The target was the Large polyvalent protein-associated domain-containing protein from the Microgenomates group.

Target sequence: MAKGKRKSKFDKARDKAHRFYFNKWRGNEKTTPAFGQKIRVTRSGWNHLINPYHKRTKVEQARRFEVLPLARKLLEEAQTFQEHRKDNFGHYFAFVGYVGGRKIKVVVRSKTFHGQKFFFSVMIVL

Starting nanobody, numbered sequentially along the chain: QVQLVESGGGLVQPGRSLRLSCAASGYTYIIQLMAWYRQAPGKQRELVASILTSGYTEYADSVKGRFTISRDNGKNTVYLQMNSLKPEDTAVYYCNVNFRGYWGQGTQVTVSS

Here is the predicted structure of the unmutated complex.
């Protein structure tokens, strides 16, 4: 199959998400009401988002790329998080809400409970 | 029109205990995060303890083992049980919600011989 000539739907979604993440969001973070601080968008967060270890289908992964701008909107609007967990690597806060007609979950991570928060992942709920 | 009302402060001798309370009114929902801060004269306001609706807690190192934070989720009320009080615990104590800059009047705690 001669795939080198055409971008797949997956490749288009990934490339658009990459441009949004690094050119529009990273470095332009706004204060998140739930924490009263900017949630930082980093290379590490992108690497986690694209990590194949999570064994998602290309369809599932393309959908995550497509909703990435909605993750930004949810974090900018949400007044509180809904879930929290802790492990040996830090704290994880989950935001769940409807944005753009989709129910999504956005996970934010920090080393310490009150420390700097970083974007970690987004997923579609249901 | 959110209101935070702290109470329970006072003057006590070292080694004694006090229990602080803070009621958050003007809310129709359970507040996810409630916390206590304190500010001593000439010092910056510092976190003392925080608690989530789940019961997860965080404490400043200086108070671990002596102070216990707790809450009544249905009343949006947070408590601070302060045992084995020391002069260095002297401060105005404030409650706070959701990592925000909302502050009540505070309640004075003075620990003195």
């Amino acid at each position: 199959m001669a795939k080198g000539k055409r971008k797949s739907k997956f490749d288009k979604a990934r490339d658009k998400a990459h441009r949004f993440y690094f050119n529009k969001w990273r470095g332009n973070e706004k204060t998140t009401p739930a924490f009263g601080q900017k949630i930082r968008v980093t290379r590490s967060g992108w690497n986690h988002l694209i990590n194949p270890y999570h064994k998602r289908t290309k369809v599932e992964q393309a959908r995550r790329f497509e909703v990435l701008p909605l993750a930004r909107k949810l974090l900018e609007e949400a007044q509180t998080f809904q879930e929290h967990r802790k492990d040996n690597f830090g704290h994880y806060f989950a935001f769940v809400g409807y944005v753009g007609g989709r129910k999504i979950k956005v996970v934010v991570r920090s080393k310490t409970f009150h420390g700097q928060k970083f974007f970690f992942s987004v997923m579609i709920v249901l | 029109q959110v209101q935070l009302v702290e109470s329970g402060g006072g003057l006590v001798q070292p080694g004694r205990s006090l229990r602080l309370s803070c009621a958050a009114s003007g809310y129709t929902y359970i507040i996810q995060l409630m916390a206590w801060y304190r500010q001593a004269p000439g010092k910056q306001r510092e976190l003392v303890a925080s608690i989530l609706t789940s019961g997860y807690t965080e404490y400043a190192d200086s108070v671990k083992g002596r102070f216990t934070i707790s809450r009544d989720n249905g009343k949006n009320t947070v408590y601070l049980q302060m045992n084995s009080l020391k002069p260095e615990d002297t401060a105005v104590y404030y409650c706070n919600v959701n990592f925000r800059g909302y502050w009540g009047q505070g309640t004075q705690v003075t620990v003195s011989s």

All structures and effects described here were computed, and none was measured.

## Variant 1: L52→G

Versus the starting design, L52→G was predicted to bind far worse. Leucine at this CDR2 position had nestled against the target's F81, H84 and F113, whereas the glycine variant could not be placed reliably on the target. Removing the side chain probably left a hollow among those rings and made the loop more flexible.

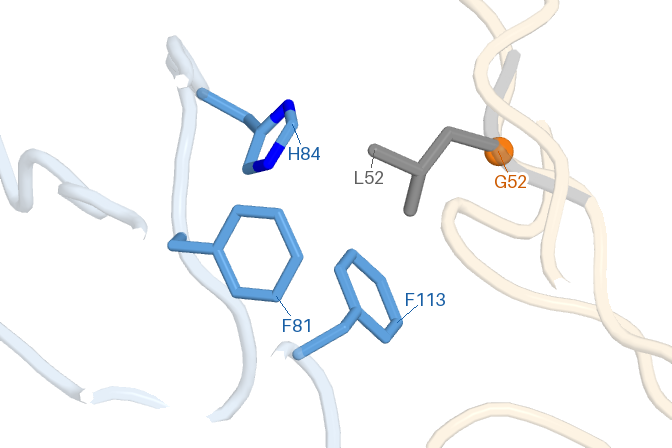
L52→G laid onto the earlier pose beside target F81, H84 and F113, with the old side chain in gray, the new in orange and target residues in blue. Throughout, dashed lines are the polar contacts of just the one model drawn; a bond that most other predictions lack is treated as absent in the text.

## Variant 2: Y29→F

Introduced into CDR1, Y29→F improved the predicted affinity. The tyrosine had made no consistent contact with the target, while the phenylalanine rested against target Q79. Without a hydroxyl to keep solvated, the ring may have settled more easily onto the surface. This became the working design.

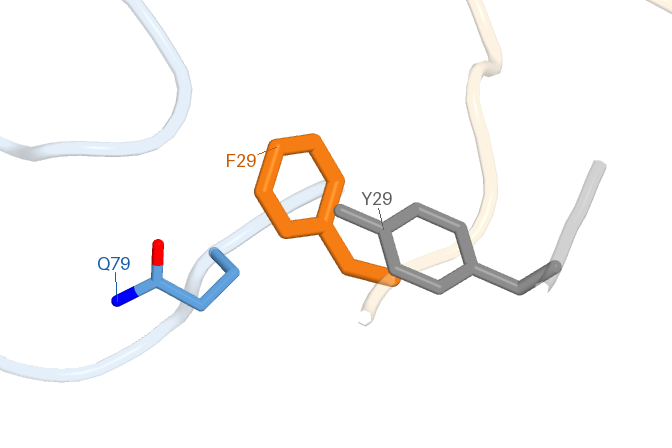
Y29→F beside target Q79, with the old binder laid onto the new pose.

## Variant 3: N98→L

N98→L pushed predicted binding downward, and was dropped. The CDR3 asparagine had only grazed target P33, A34, Q79 and T80, and leucine did little more, also brushing F35. Meanwhile, the binder's Q32 lost its contact with target T80. The branched, nonpolar side chain may have disturbed its neighbours without gaining any real packing of its own.

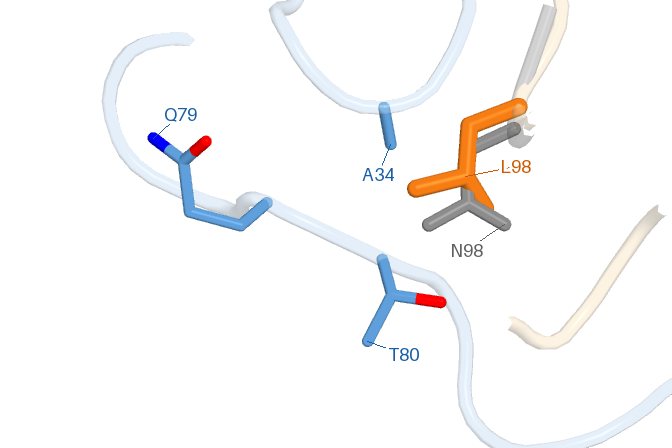
N98→L with target A34, Q79 and T80.

## Variant 4: Y56→F

Swapping in Y56→F left a much weaker predicted binder. In CDR2, the tyrosine had lain against target H84, K86, H91 and F113; with phenylalanine, the binding arrangement became uncertain. Only the hydroxyl had gone, which suggested that a polar tip suited this patch of histidines and lysine, although no hydrogen bond from it had been identified.

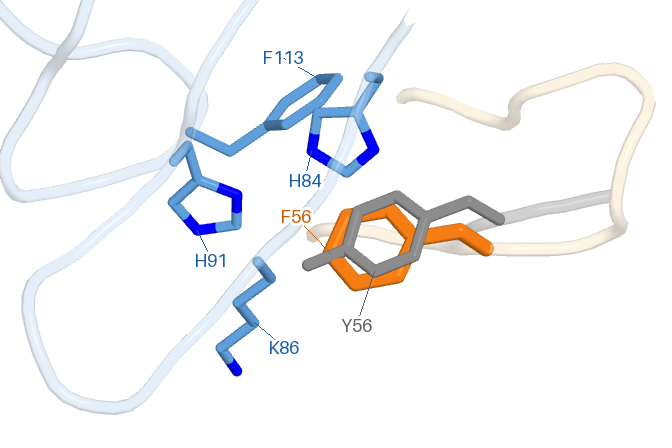
Y56→F with target H84, K86, H91 and F113.

## Variant 5: S50→D

Versus the working design, S50→D was expected to bind far worse. This CDR2 serine had hydrogen-bonded to target H114, and the aspartate variant yielded no dependable complex. Aspartate can pair with histidine in principle, but here its extra size and charge probably fitted poorly into a spot suited to a small, neutral hydroxyl.

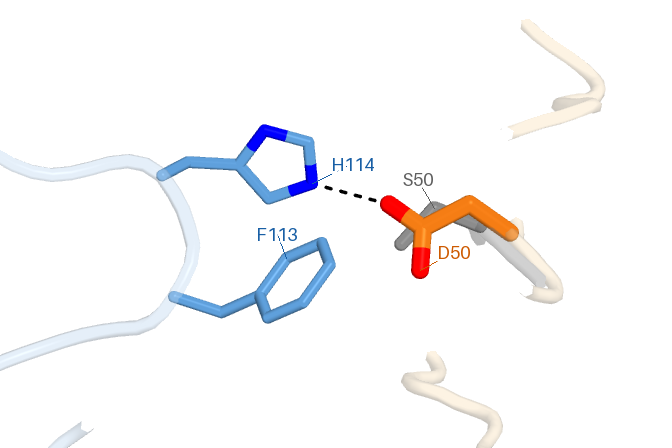
S50→D with target F113 and H114.

## Variant 6: Q32→G

Q32→G severely compromised the modelled affinity. In the working design, this CDR1 glutamine touched target T80 and F81 and hydrogen-bonded to the backbone of F81. With glycine, no trustworthy binding mode emerged. The likely cost was the loss of a side chain able to reach the target's main chain, perhaps compounded by a looser loop.

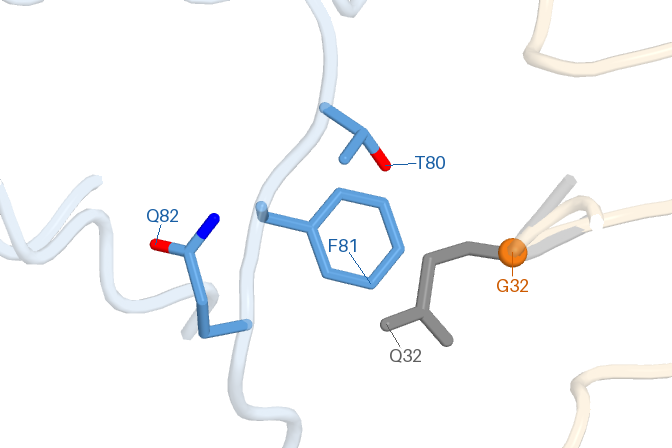
Q32→G laid onto the earlier pose beside target T80, F81 and Q82.

## Variant 7: E58→F

E58→F sent predicted binding sharply downward. The glutamate in CDR2 had leaned on target F113, so another ring might have seemed a natural partner, yet the variant's position on the target was left unresolved. The old contact did not explain a loss this large. Glutamate's unbranched shape or its charge may have mattered.

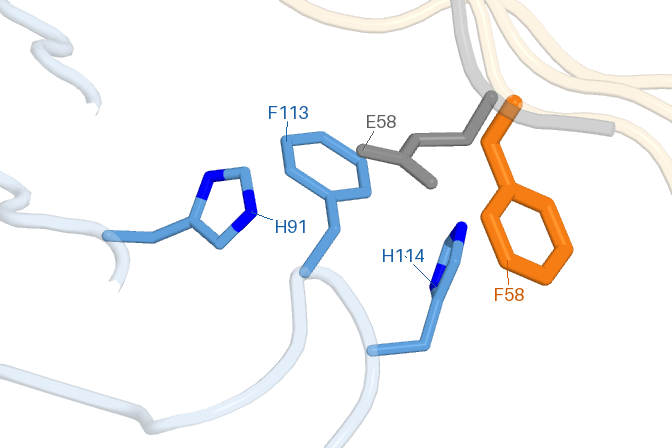
E58→F with target H91, F113 and H114.

## Variant 8: R100→L

With R100→L swapped in, the nanobody was a weaker predicted binder. The CDR3 arginine had hydrogen-bonded to the backbone of target P33 and Q79, and to the Q79 side chain. Leucine kept no lasting contact, and the binder's Q32 also came away from target T80. Arginine's reach and hydrogen-bond donors apparently suited this site in a way that a shorter hydrocarbon could not.

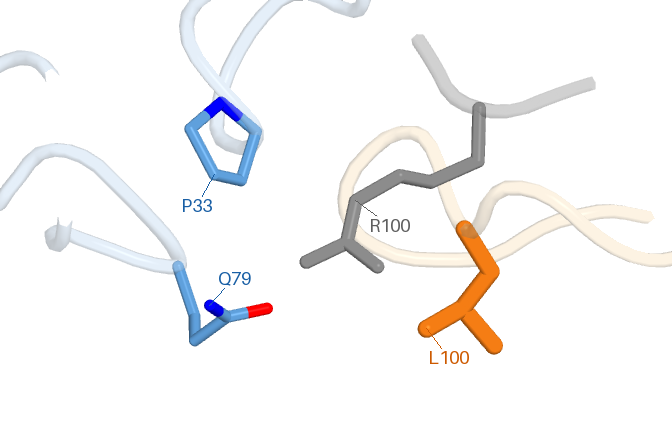
R100→L with target P33 and Q79.

## Variant 9: F99→Y

Against the working design, F99→Y was predicted to bind far better. The CDR3 phenylalanine had sat against target F35 and H114. Tyrosine preserved that packing and added a hydrogen bond to H114, which was the likely source of the gain: the ring already fitted, and the new hydroxyl found a partner within reach. It joined F29 in the working design.

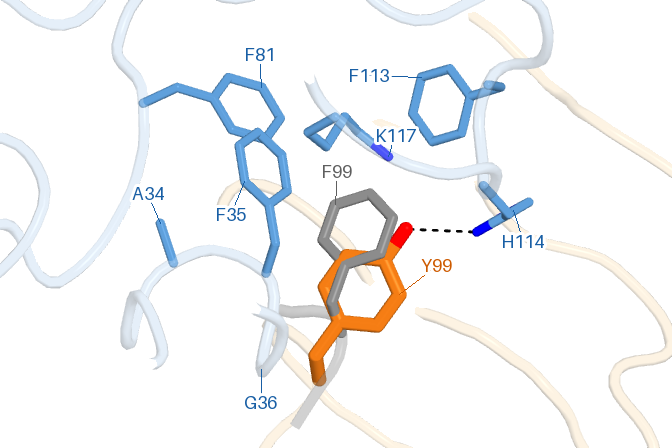
F99→Y with surrounding target residues, including F35, F113 and H114.

## Variant 10: R100→P

Introduced into CDR3, R100→P greatly reduced the computed affinity. Proline touched target F35 and G36 but gave up arginine's hydrogen bonds to P33 and Q79. The binder's Y99 also lost both its packing and its hydrogen bond with target H114, and binder Q32 lost touch with target T80. Proline's constrained backbone probably reshaped the loop, spreading the damage to the neighbouring tyrosine.

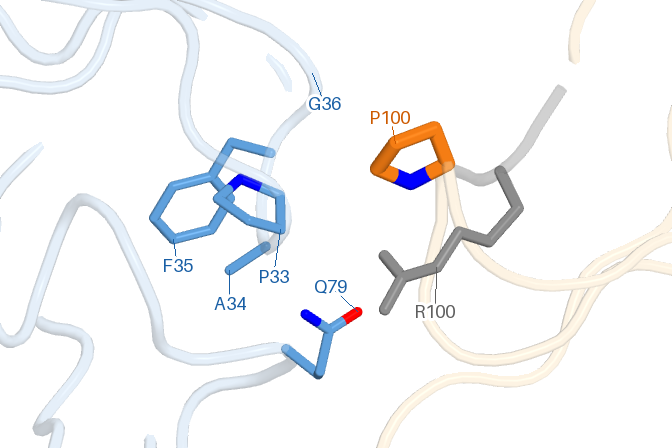
R100→P with target P33, F35, G36 and Q79.

## Variant 11: S50→L

S50→L drove predicted binding steeply downward. Leucine made contact with target F113 and H114, but serine's hydrogen bond to H114 disappeared, as did the bond from binder Q32 to the target's F81 backbone. Together with the aspartate result, this suggested that there was little spare room at position 50, and that added bulk could unsettle contacts elsewhere.

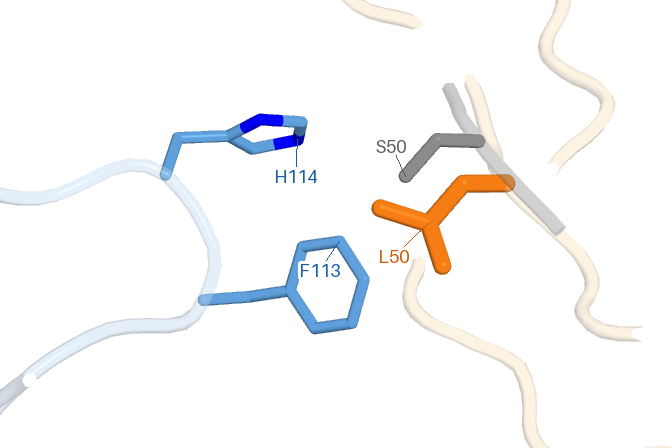
S50→L with target F113 and H114.

## Variant 12: Q32→N

Swapping in Q32→N gave a stronger predicted binder. Asparagine retained the hydrogen bond to the target's F81 backbone and the contact with T80. It gave up glutamine's packing against F81 but gained a hydrogen bond to T80. Shortening the side chain by one methylene seemed to position the amide better. N32 was carried forward alongside F29 and Y99.

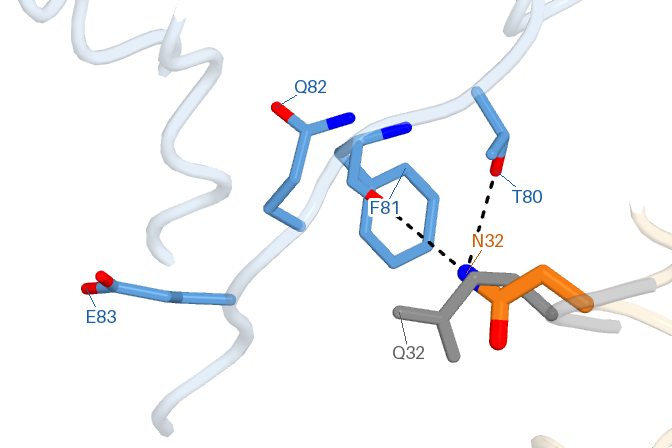
Q32→N with target T80, F81, Q82 and E83.

## Variant 13: Y56→H

Compared with the working design, Y56→H was expected to bind far worse. Tyrosine's contacts with target H84, K86, H91 and F113 gave way to a complex too uncertain to interpret. Histidine is both aromatic and polar, but it is shorter, and it probably could not span the same patch.

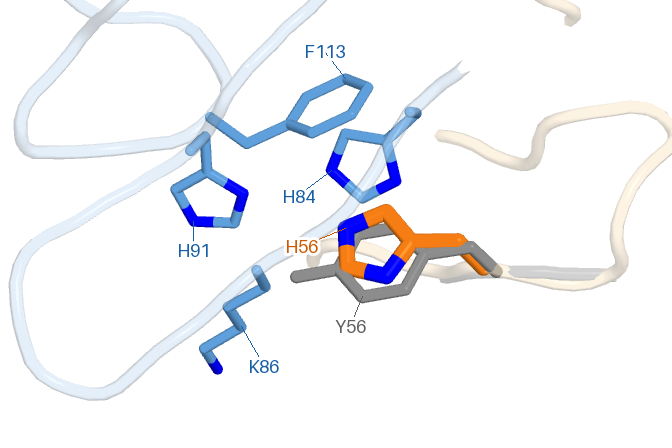
Y56→H laid onto the earlier pose beside target H84, K86, H91 and F113.

## Variant 14: Y99→F

The reversion Y99→F lowered the predicted affinity. Phenylalanine still lay against target F35 and H114, and only the hydrogen bond to H114 went missing. This supported the idea that the hydroxyl itself was useful, now in a binder carrying N32. The working design kept its tyrosine.

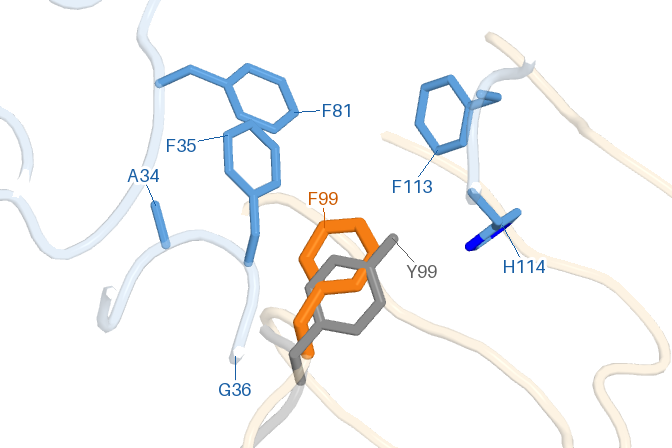
Y99→F with surrounding target residues, including F35, F113 and H114.

## Variant 15: Y56→V

Y56→V pulled modelled binding far downward. No credible placement was found for the variant, whereas tyrosine had covered target H84, K86, H91 and F113. Valine is short and branches close to the backbone, so it presumably offered neither the broad face nor the polar tip that this surface favored.

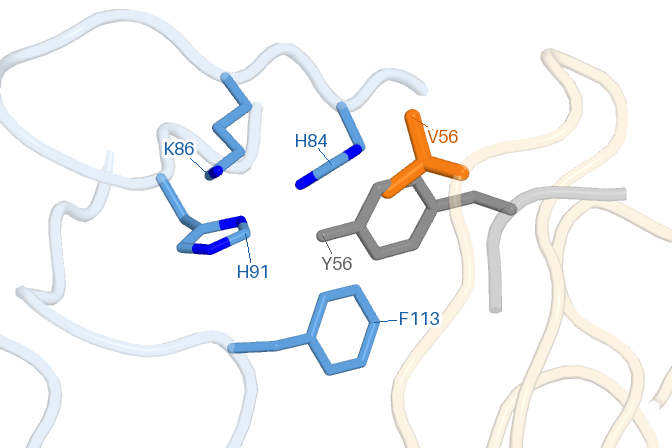
Y56→V with target H84, K86, H91 and F113.

## Variant 16: Y99→P

Swapping in Y99→P left a far weaker predicted binder, with no well-defined way of sitting on the target. Proline removed the aromatic ring that had met target F35 and H114, along with the hydroxyl that bonded to H114. It may also have distorted CDR3, though the two effects could not be separated.

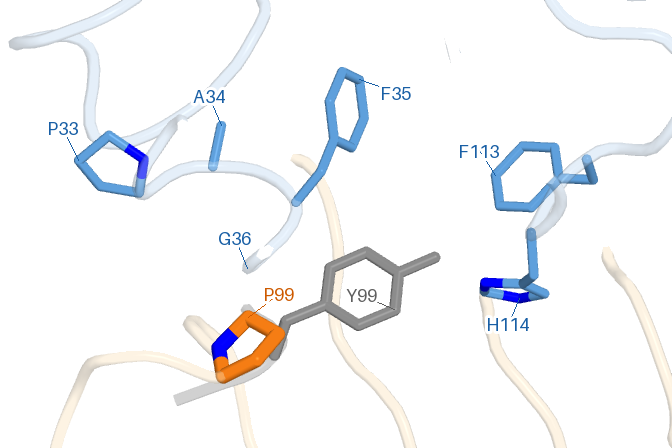
Y99→P with surrounding target residues, including F35 and H114.

## Variant 17: E58→L

Versus the working design, E58→L was predicted to bind far worse. Glutamate's contact with target F113 again gave way to an unreliable complex. Since leucine fared badly just as the larger phenylalanine had, size alone seemed an unlikely explanation. Both removed the carboxylate, but no charged partner for it had been identified, so the cause remained open.

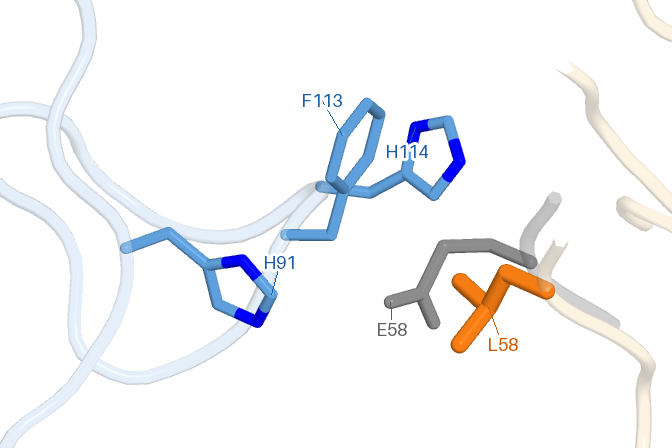
E58→L with target H91, F113 and H114.

## Variant 18: Y99→L

Introduced into the binder, Y99→L badly compromised the computed affinity. Leucine still reached target F35 but lost both the packing and the hydrogen bond with H114. Phenylalanine, which kept that packing, had cost less. The comparison suggested that the ring and the hydroxyl each contributed, and that hydrophobicity alone was insufficient.

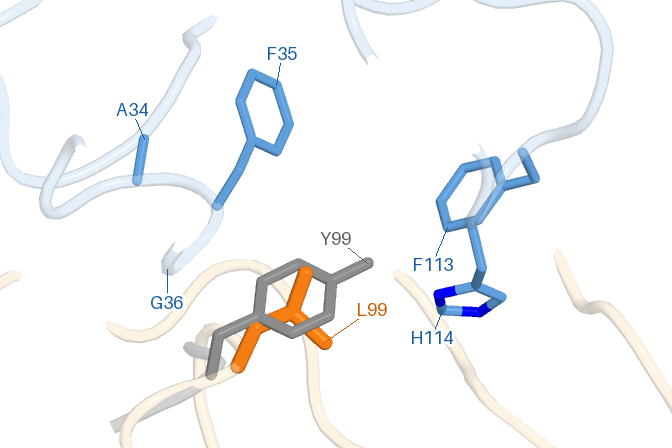
Y99→L with surrounding target residues, including F35 and H114.

## Variant 19: Y56→F

Y56→F, now in the design carrying Y99 and N32, pushed predicted binding far downward. This time the contacts could be read: phenylalanine stayed against target H84, H91 and F113 but no longer touched K86. That pointed to tyrosine's hydroxyl end as the part reaching the lysine, although such a small change in contacts only partly explained so large a drop.

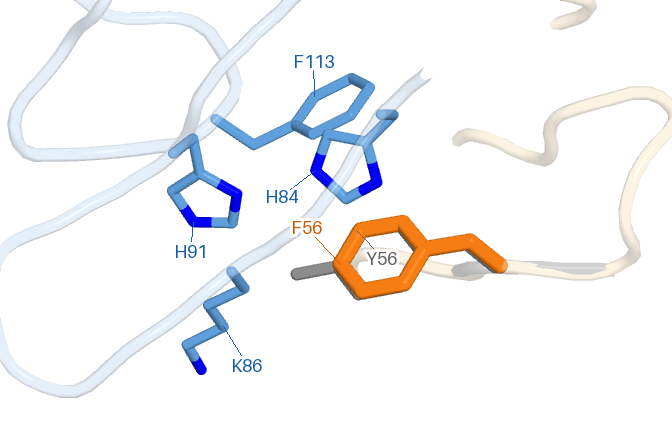
Y56→F with target H84, K86, H91 and F113.

## The resulting design

The best design overall carried Y29→F + Q32→N + F99→Y. It was predicted to bind far better than the starting nanobody, with a confidently modelled interface.

Final sequence: QVQLVESGGGLVQPGRSLRLSCAASGYTFIINLMAWYRQAPGKQRELVASILTSGYTEYADSVKGRFTISRDNGKNTVYLQMNSLKPEDTAVYYCNVNYRGYWGQGTQVTVSS

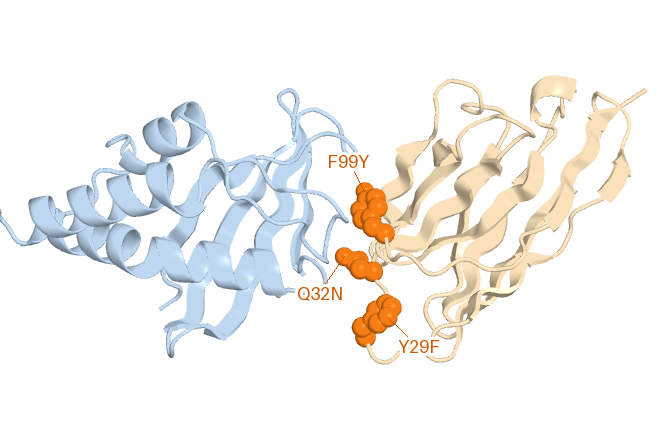
The whole final complex, with the target in pale blue, the binder in pale orange and the side chains that differ from the start as orange spheres.

## What the predictions favored

Much of the modelled interface gathered around the target's F113 and H114. Binder L33, L52, Y56 and E58 surrounded F113, while binder L47, S50 and Y99 met H114. The predictions favored hydroxyl partners for that histidine: a small serine at 50, and a tyrosine at 99 whose ring also covered target F35. L33 and L47 were never varied.

Near target H84, the binder did best with leucine's nonpolar bulk at 52 and a full tyrosine at 56, extending to target K86 and H91. Along target Q79 to F81 and at P33, the preference was for hydrogen bonding, with a short amide at binder position 32 and arginine at 100. Asparagine at 98, glutamate at 58 and phenylalanine at 29 were also preferred, for less certain reasons; F29's contact with target Q79 was not a steady feature of the final complex.

The predictions argued against glycine at 32 or 52, proline at 99 or 100, larger side chains at 50, and the loss of either tyrosine hydroxyl at 56 or 99. They also disfavored trading the polar residues at 50, 58, 98 and 100 for hydrophobic ones, even beside the target's aromatic rings. What they rewarded were small adjustments, a hydroxyl added or removed or a methylene trimmed, that left the main contacts in place.